The starting design was a 114-residue nanobody directed at a bacterial Ig-like domain-containing protein from Planctomycetia.

Target: MLISWKNCGALLSLLIVLQGCGGSNSPFDYVPVEGKITYEDGTPIEASKLKLVFDSQAPPIGDAHPRPGSVSVGANGEFKDVTSYKYADGLVPGKHKVSILYATDEEGNSLIPLEYTKGSTTPLVVDTNDSPFEIKVPKL

Starting nanobody, numbered sequentially rather than by an antibody scheme: DVQLQESGGGLVQAGGSLRLSCAASGSTSSIDRMGWWRQAPGKEREFVARITSGGSTKLADSVKGRFTISIDSAENTLALQMNRLKPEDTAVYYCFAIAGDRYWGQGTQVTVSS

Folding the sequences together gives this model.
């Protein structure tokens, strides 16, 4: 059984080299994702800051649990550079529950229904296969 | 999660002063802003003041010039200095924090007698 180190240099062998380099950092694969979040009428959520958290529904691998993904949302509701393990690596493939943080006015009143603010209650689910995401939230 | 504990409430005569405190514990590094709301008997809860992590303050018009909001970063403690108190300031005062989500304290009673 004599796969030389040069077989790791071909395009197919490049995946083996990447596995060797990437596998020491995390047991999960990540896929880049991006999207936009607005109210159902397409208008932006007017908060001074807005952050999304993506809770993976993937099972653990051994003792390793998938880390939540997160991203800061731009003023127009757009986001990219979703990060789970290393900056802008995206999300573990599959379905994620989405919760929305800091969605308040300056006085601390919520700008969205409270169920959307927690991973345990959020009705929002996205699949990495559907990126770029279009996330809509009801107005209060 | 963030836990909030108010103190400093009590009974004071009109024209007097009180200082409320709110101690924050838990995931306090995620706090973006803190502040105070109040609820008088039979009324809806109303905004009083907030301070951001950068030190920017906002006060309700009804308390401007009389109340001062501050934070002691060494003790991780929010304060509300209330001067020239009026009977209309009688309420339960609630500390709040925004740390991704909004958190509330249990409230402290302030009663201003005429």
């Amino acid at each position: 059984m004599l796969i030389s180190w040069k077989n790791c240099g071909a395009l197919l062998s490049l995946l083996i080299v990447l596995q060797g380099c990437g596998g020491s950092n995390s047991p999960f694969d990540y896929v880049p994702v991006e999207g936009k979040i607005t109210y159902e009428d397409g208008t932006p959520i007017e908060a001074s800051k807005l952050k999304l958290v993506f809770d993976s529904q993937a099972p653990p691998i051994g003792d390793a649990h998938p880390r939540p993904g997160s991203v800061s949302v731009g003023a127009n509701g757009e986001f990219k550079d979703v990060t789970s393990y290393k900056y802008a690596d995206g999300l573990v493939p599959g379905k994620h529950k989405v919760s929305i943080l800091y969605a308040t006015d300056e006085e601390g009143n919520s700008l969205i229904p409270l169920e959307y603010t927690k991973g345990s209650t959020t009705p929002l689910v996205v699949d990495t296969n559907d990126s770029p995401f279009e996330i809509k939230v009801p107005k209060l | 999660d963030v836990q909030l504990q108010e103190s400093g409430g009590g009974l004071v005569q009109a024209g007097g002063s009180l200082r409320l405190s709110c101690a924050a514990s838990g995931s306090t590094s995620s706090i973006d802003r803190m502040g105070w709301w109040r609820q008088a008997p039979g009324k809806e809860r109303e905004f009083v003041a907030r301070i951001t992590s950068g030190g920017s303050t906002k006060l309700a018009d009804s308390v401007k010039g009389r109340f001062t909001i501050s934070i002691d970063s060494a003790e991780n403690t929010l304060a509300l200095q209330m001067n020239r108190l009026k009977p209309e300031d009688t309420a339960v005062y609630y500390c709040f924090a925004i740390a991704g989500d909004r958190y509330w304290g249990q409230g402290t009673q302030v009663t201003v007698s005429s």

All structures and outcomes here came from prediction, and no affinity was measured.

The nanobody sat mainly against a target loop spanning Tyr102 to Asn109. Its Ser30, Asp32 and Arg33 (CDR1) met the start of that loop, while Arg50 and Lys58 (CDR2) formed salt bridges with target Glu106 and Glu107. Framework residues Trp37 and Phe47 also rested on Glu107, and CDR3 reached target Tyr102, Gly108 and Lys118. Each step was compared with the reference, the best design up to that point.

## Step 1: A99I + G100W

In CDR3, Ala99 grazed target Tyr102, and Gly100 shared a backbone-to-backbone hydrogen bond with it. The double mutation severely compromised predicted affinity. No reliable pose emerged, perhaps because bulkier side chains kept the two backbones apart.

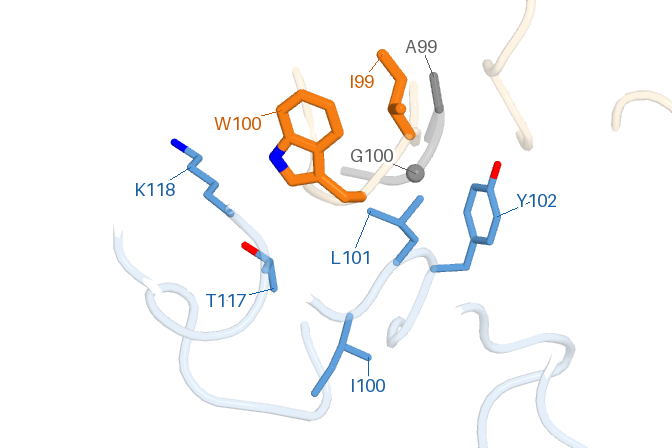
A99I + G100W near target Leu101 and Tyr102, with old side chains in gray, new ones in orange and target residues in blue. Each close-up shows one of several predicted models, with close polar atoms joined by dashes; a bond that most other predictions lack is treated as absent in the text.

## Step 2: I98K

Ile98 in CDR3 lightly touched target Tyr102, Thr104 and Gly108. What I98K did to modelled binding was weaken it greatly, leaving no trustworthy placement. A long, positive side chain may have been hard to accommodate against this uncharged patch.

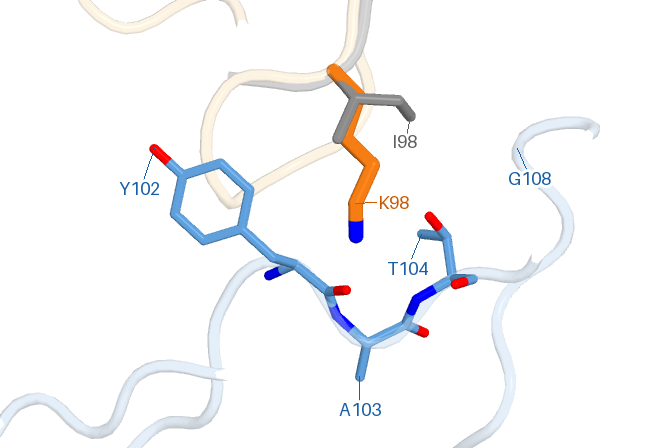
I98K laid onto the reference pose, with target Tyr102, Thr104 and Gly108.

## Step 3: R50N

Arg50 held target Glu106 by both a salt bridge and a hydrogen bond to its backbone. The prediction for R50N was a steep decline from the reference, with the pose unresolved. Short, neutral asparagine probably could replace neither interaction.

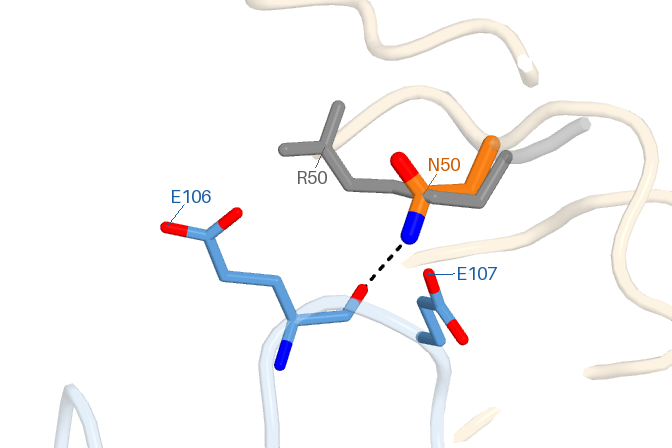
R50N beside target Glu106 and Glu107.

## Step 4: R33I + A99I

Arg33 hydrogen-bonded to target Thr104 and the backbone of Asp105, while Ala99 brushed target Tyr102. These mutations sharply compromised computed affinity, and the complex could not be placed reliably. Isoleucine cannot make arginine's side-chain hydrogen bonds, but crowding at 99 was also possible.

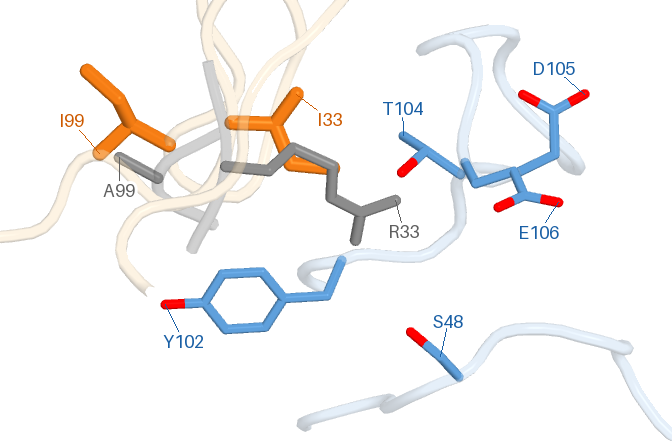
R33I + A99I with target Tyr102, Thr104 and Asp105.

## Step 5: D32P + R33A + R102H

Asp32 lay against target Tyr102, Arg33 bonded to target Thr104 and Asp105, and the binder's Arg102 rested on target Gly108 and bonded to its backbone. Together the changes greatly weakened predicted binding. No dependable pose remained to separate the loss of two arginines from any strain proline put on CDR1.

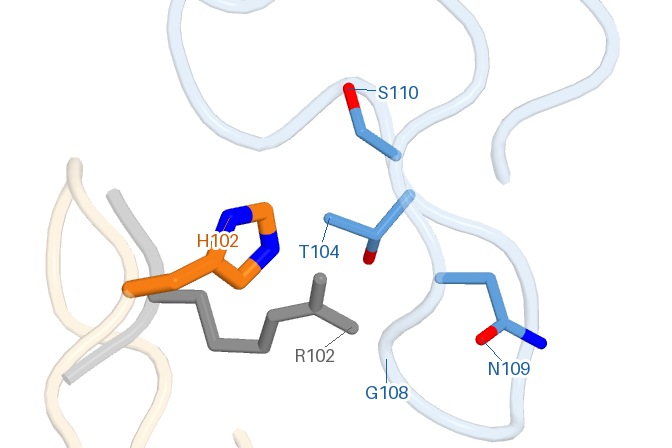
R102H laid onto the reference pose, near target Gly108 and Asn109.

## Step 6: D101L

Asp101 in CDR3 formed a salt bridge with target Lys118. For D101L, computed affinity showed an improvement over the reference, and the change was carried forward. Leucine packed against target Thr117, and the binder's Arg102 gained a hydrogen bond to target Asn109. Nonpolar contact apparently served better here than an ion pair, which often yields little when exposed to water.

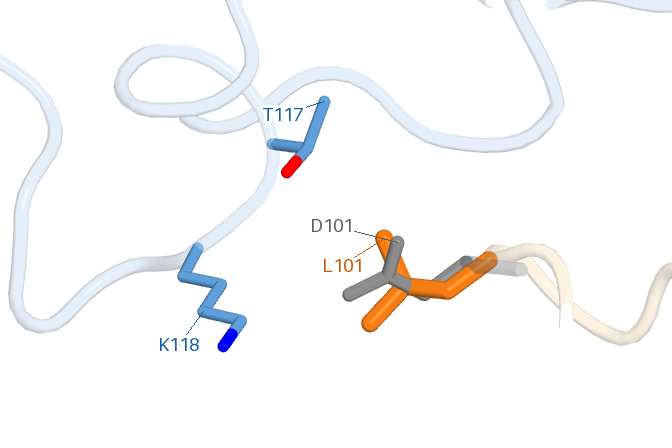
D101L beside target Thr117 and Lys118.

## Step 7: R33N + G100R

Arg33 still bonded to target Thr104 and Asp105, and Gly100 to the backbone of target Tyr102. The pair badly compromised expected affinity and gave no credible pose. Asparagine may have fallen short of the loop, or arginine may have obstructed the backbone pairing.

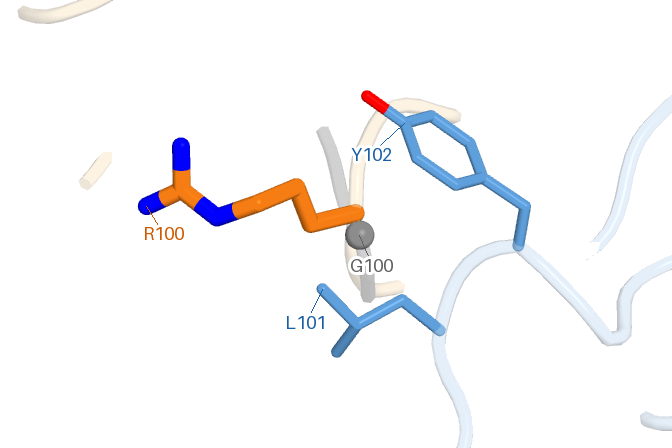
G100R near target Leu101 and Tyr102.

## Step 8: G100V + R102F

Gly100 paired with target Tyr102, and the binder's Arg102 bonded to target Gly108 and Asn109. The effect on modelled binding was to weaken it drastically, leaving the placement uncertain. Phenylalanine's ring could not supply arginine's hydrogen bonds, though valine may have contributed too.

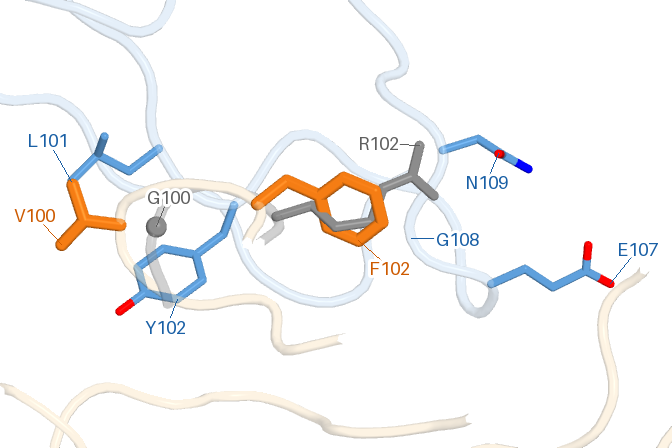
G100V + R102F laid onto the reference pose, with target Tyr102, Gly108 and Asn109.

## Step 9: R50Q

In this reference, Arg50 formed a salt bridge with target Glu106. Predicted affinity for R50Q fell far below the reference, without a reliable pose. Glutamine is longer than asparagine but equally neutral, which suggested that charge, or arginine's full reach, mattered.

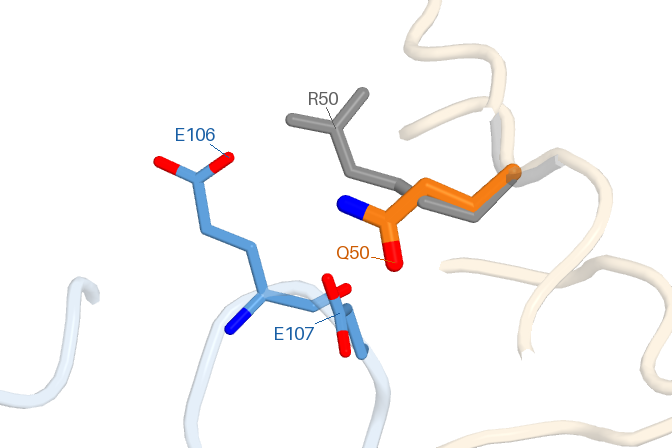
R50Q laid onto the reference pose, beside target Glu106 and Glu107.

## Step 10: S30R + G100N

Ser30 and Gly100 each made a backbone hydrogen bond to target Tyr102. The two mutations heavily compromised computed affinity, and no convincing complex formed. Backbone bonds can survive substitution, so added bulk or a shifted loop seemed the likelier cause.

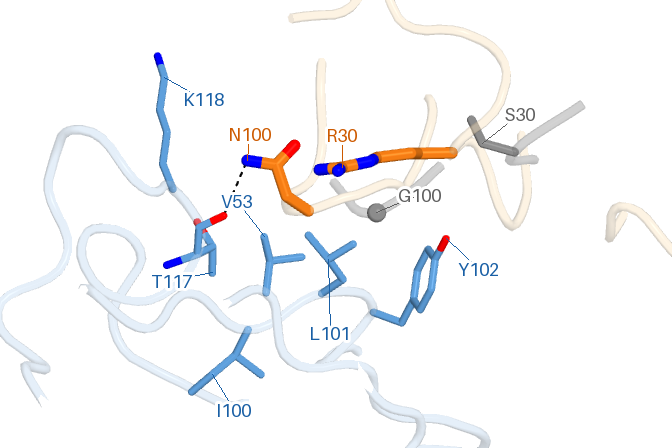
S30R + G100N with target Val53, Leu101 and Tyr102.

## Step 11: R33K + G100V

Arg33 bonded to target Thr104 and Asp105, and Gly100 to target Tyr102. What these changes did to predicted binding was weaken it. Lys33 instead bonded to target Ser48 and lay against Glu106, while Val100 leaned on target Leu101. Arg50 regained its bond to the Glu106 backbone, but the binder's Arg102 lost target Asn109. Both Ser30 and position 100 lost their backbone bonds to target Tyr102, which plausibly outweighed the gains.

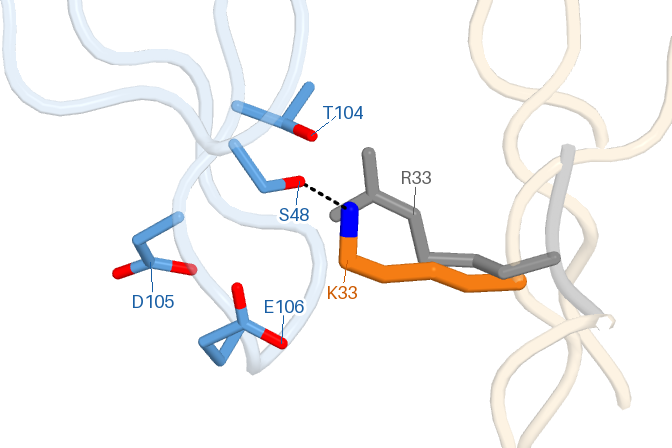
R33K among target Ser48, Thr104, Asp105 and Glu106.

## Step 12: D32S + R33M + G54D

Asp32 rested on target Tyr102, Arg33 bonded to target Thr104 and Asp105, and Gly54 in CDR2 had no lasting contact. Modelled affinity improved over the reference, and all three changes were kept.

Ser32 stayed on Tyr102, Met33 packed against target Glu106, and Asp54 found no steady partner. Arg50 regained its bond to the Glu106 backbone and Lys58 settled against target Glu107, while contacts from Phe96, Ile98 and Arg102 were lost. Arg33's hydrogen bonds were thus dispensable in this setting. Flexible methionine may have fitted the loop well, but no change was tested alone.

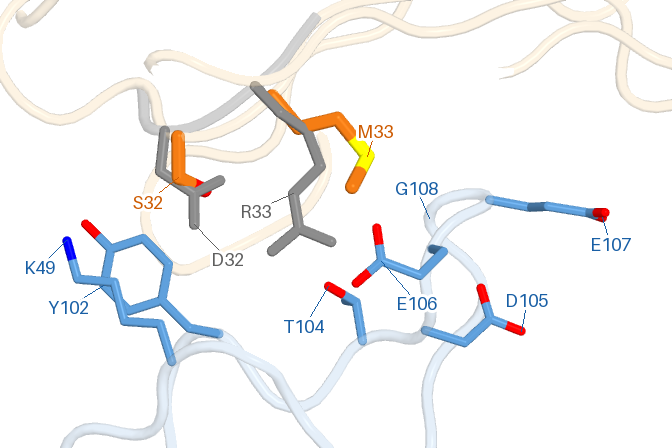
D32S + R33M with target Tyr102, Thr104, Asp105 and Glu106.

## Step 13: S32H + G100N

Ser32 lay against target Tyr102, and Gly100 paired with its backbone. These mutations strongly compromised predicted affinity. His32 contacted target Lys49 and Tyr102, and Ile98 gained packing, but Asn100 only skimmed target Leu101 and Thr117. The backbone bond at 100 disappeared, as did packing of Trp37 on target Glu107 and of the binder's Leu101 on Thr117, suggesting that CDR3 had been displaced.

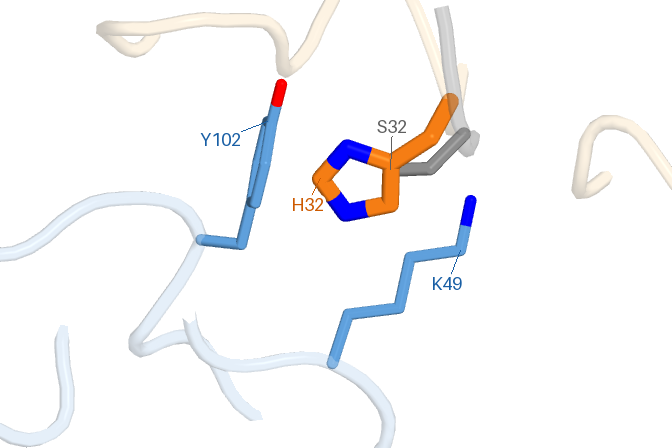
S32H beside target Lys49 and Tyr102.

## Step 14: R50E + I98H + A99Y

Arg50 gripped target Glu106, while Ile98 and Ala99 made glancing contacts around target Tyr102. The combination weakened computed binding severely, and the pose was left undetermined. Glutamate at 50 would be expected to repel Glu106, although the two new rings might also have crowded CDR3.

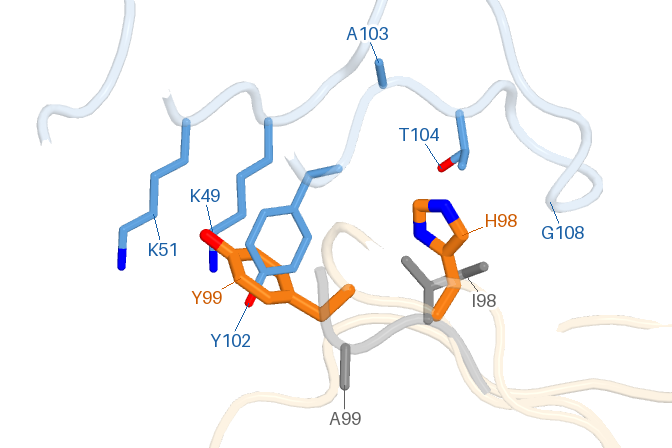
I98H + A99Y laid onto the reference pose, near target Tyr102, Thr104 and Gly108.

## Step 15: S32D + M33K + L101D

Ser32 contacted target Tyr102, Met33 target Glu106, and the binder's Leu101 target Leu101, Thr117 and Lys118. The prediction was a decline from the reference. Asp32 kept its contact, Asp101 restored the Lys118 salt bridge and Ile98 gained packing on target Thr104, but Lys33 only grazed its neighbours. Losing nonpolar contact at 33 and 101 was a likely cost, consistent with step 6.

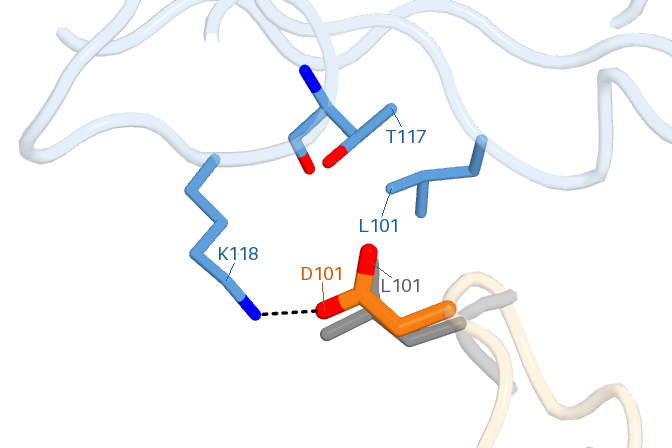
L101D with target Leu101, Thr117 and Lys118.

## Step 16: F96M + I98D

In CDR3, Phe96 brushed target Glu107 and Gly108, and Ile98 brushed target Tyr102, Thr104 and Gly108. The double mutation boosted predicted affinity and became the reference. Met96 remained marginal, whereas Asp98 hydrogen-bonded to Thr104. Met33 moved from target Glu106 to Gly108, the binder's Arg102 gained packing on Thr104, and Trp37 lost its packing on Glu107. A short acceptor beside the threonine hydroxyl may explain the gain, though I98D was not isolated.

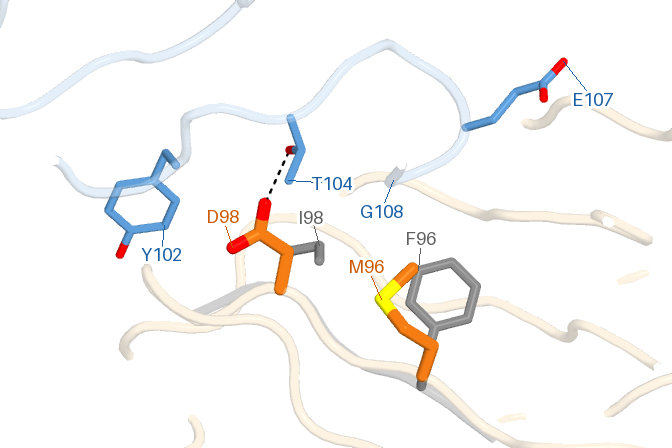
F96M + I98D with target Tyr102, Thr104, Glu107 and Gly108.

## What the predictions favor

The best design came from step 16 and carried D32S + R33M + G54D + F96M + I98D + D101L. Its interface was confidently modelled, and its predicted binding was far better than at the start.

Final nanobody: DVQLQESGGGLVQAGGSLRLSCAASGSTSSISMMGWWRQAPGKEREFVARITSDGSTKLADSVKGRFTISIDSAENTLALQMNRLKPEDTAVYYCMADAGLRYWGQGTQVTVSS

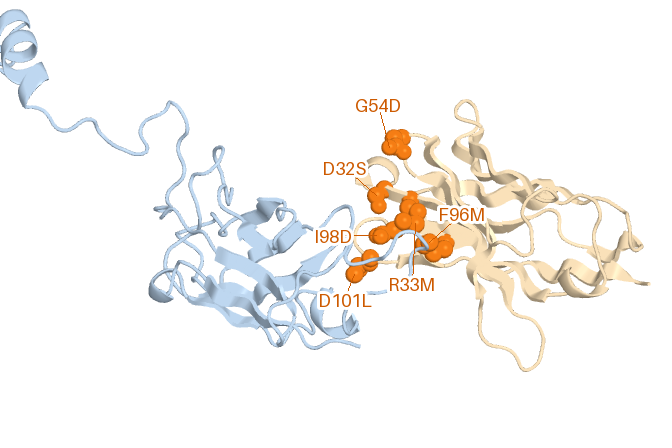
The final complex, with the target in pale blue, the binder in pale orange and changed side chains as orange spheres.

The predictions favored a binder that held target Tyr102 through backbone bonds from Ser30 and Gly100 and met target Glu106 and Glu107 with positive side chains, Arg50 and Lys58. Trp37 and Phe47 supplied aromatic packing on target Asn109 and Glu107, and Arg102 bonded to the target Gly108 backbone. Nonpolar leucine was preferred to aspartate at 101, facing target Thr117 and Lys118. Small Ser32, flexible Met33 and Asp98, an acceptor for target Thr104, were favored as parts of combinations.

The clearest things to avoid were replacing Arg50 with a neutral amide and putting lysine at 98. Every design that enlarged Ala99 or Gly100, or replaced Arg102, also had weaker predicted binding, although those changes were only tested alongside others.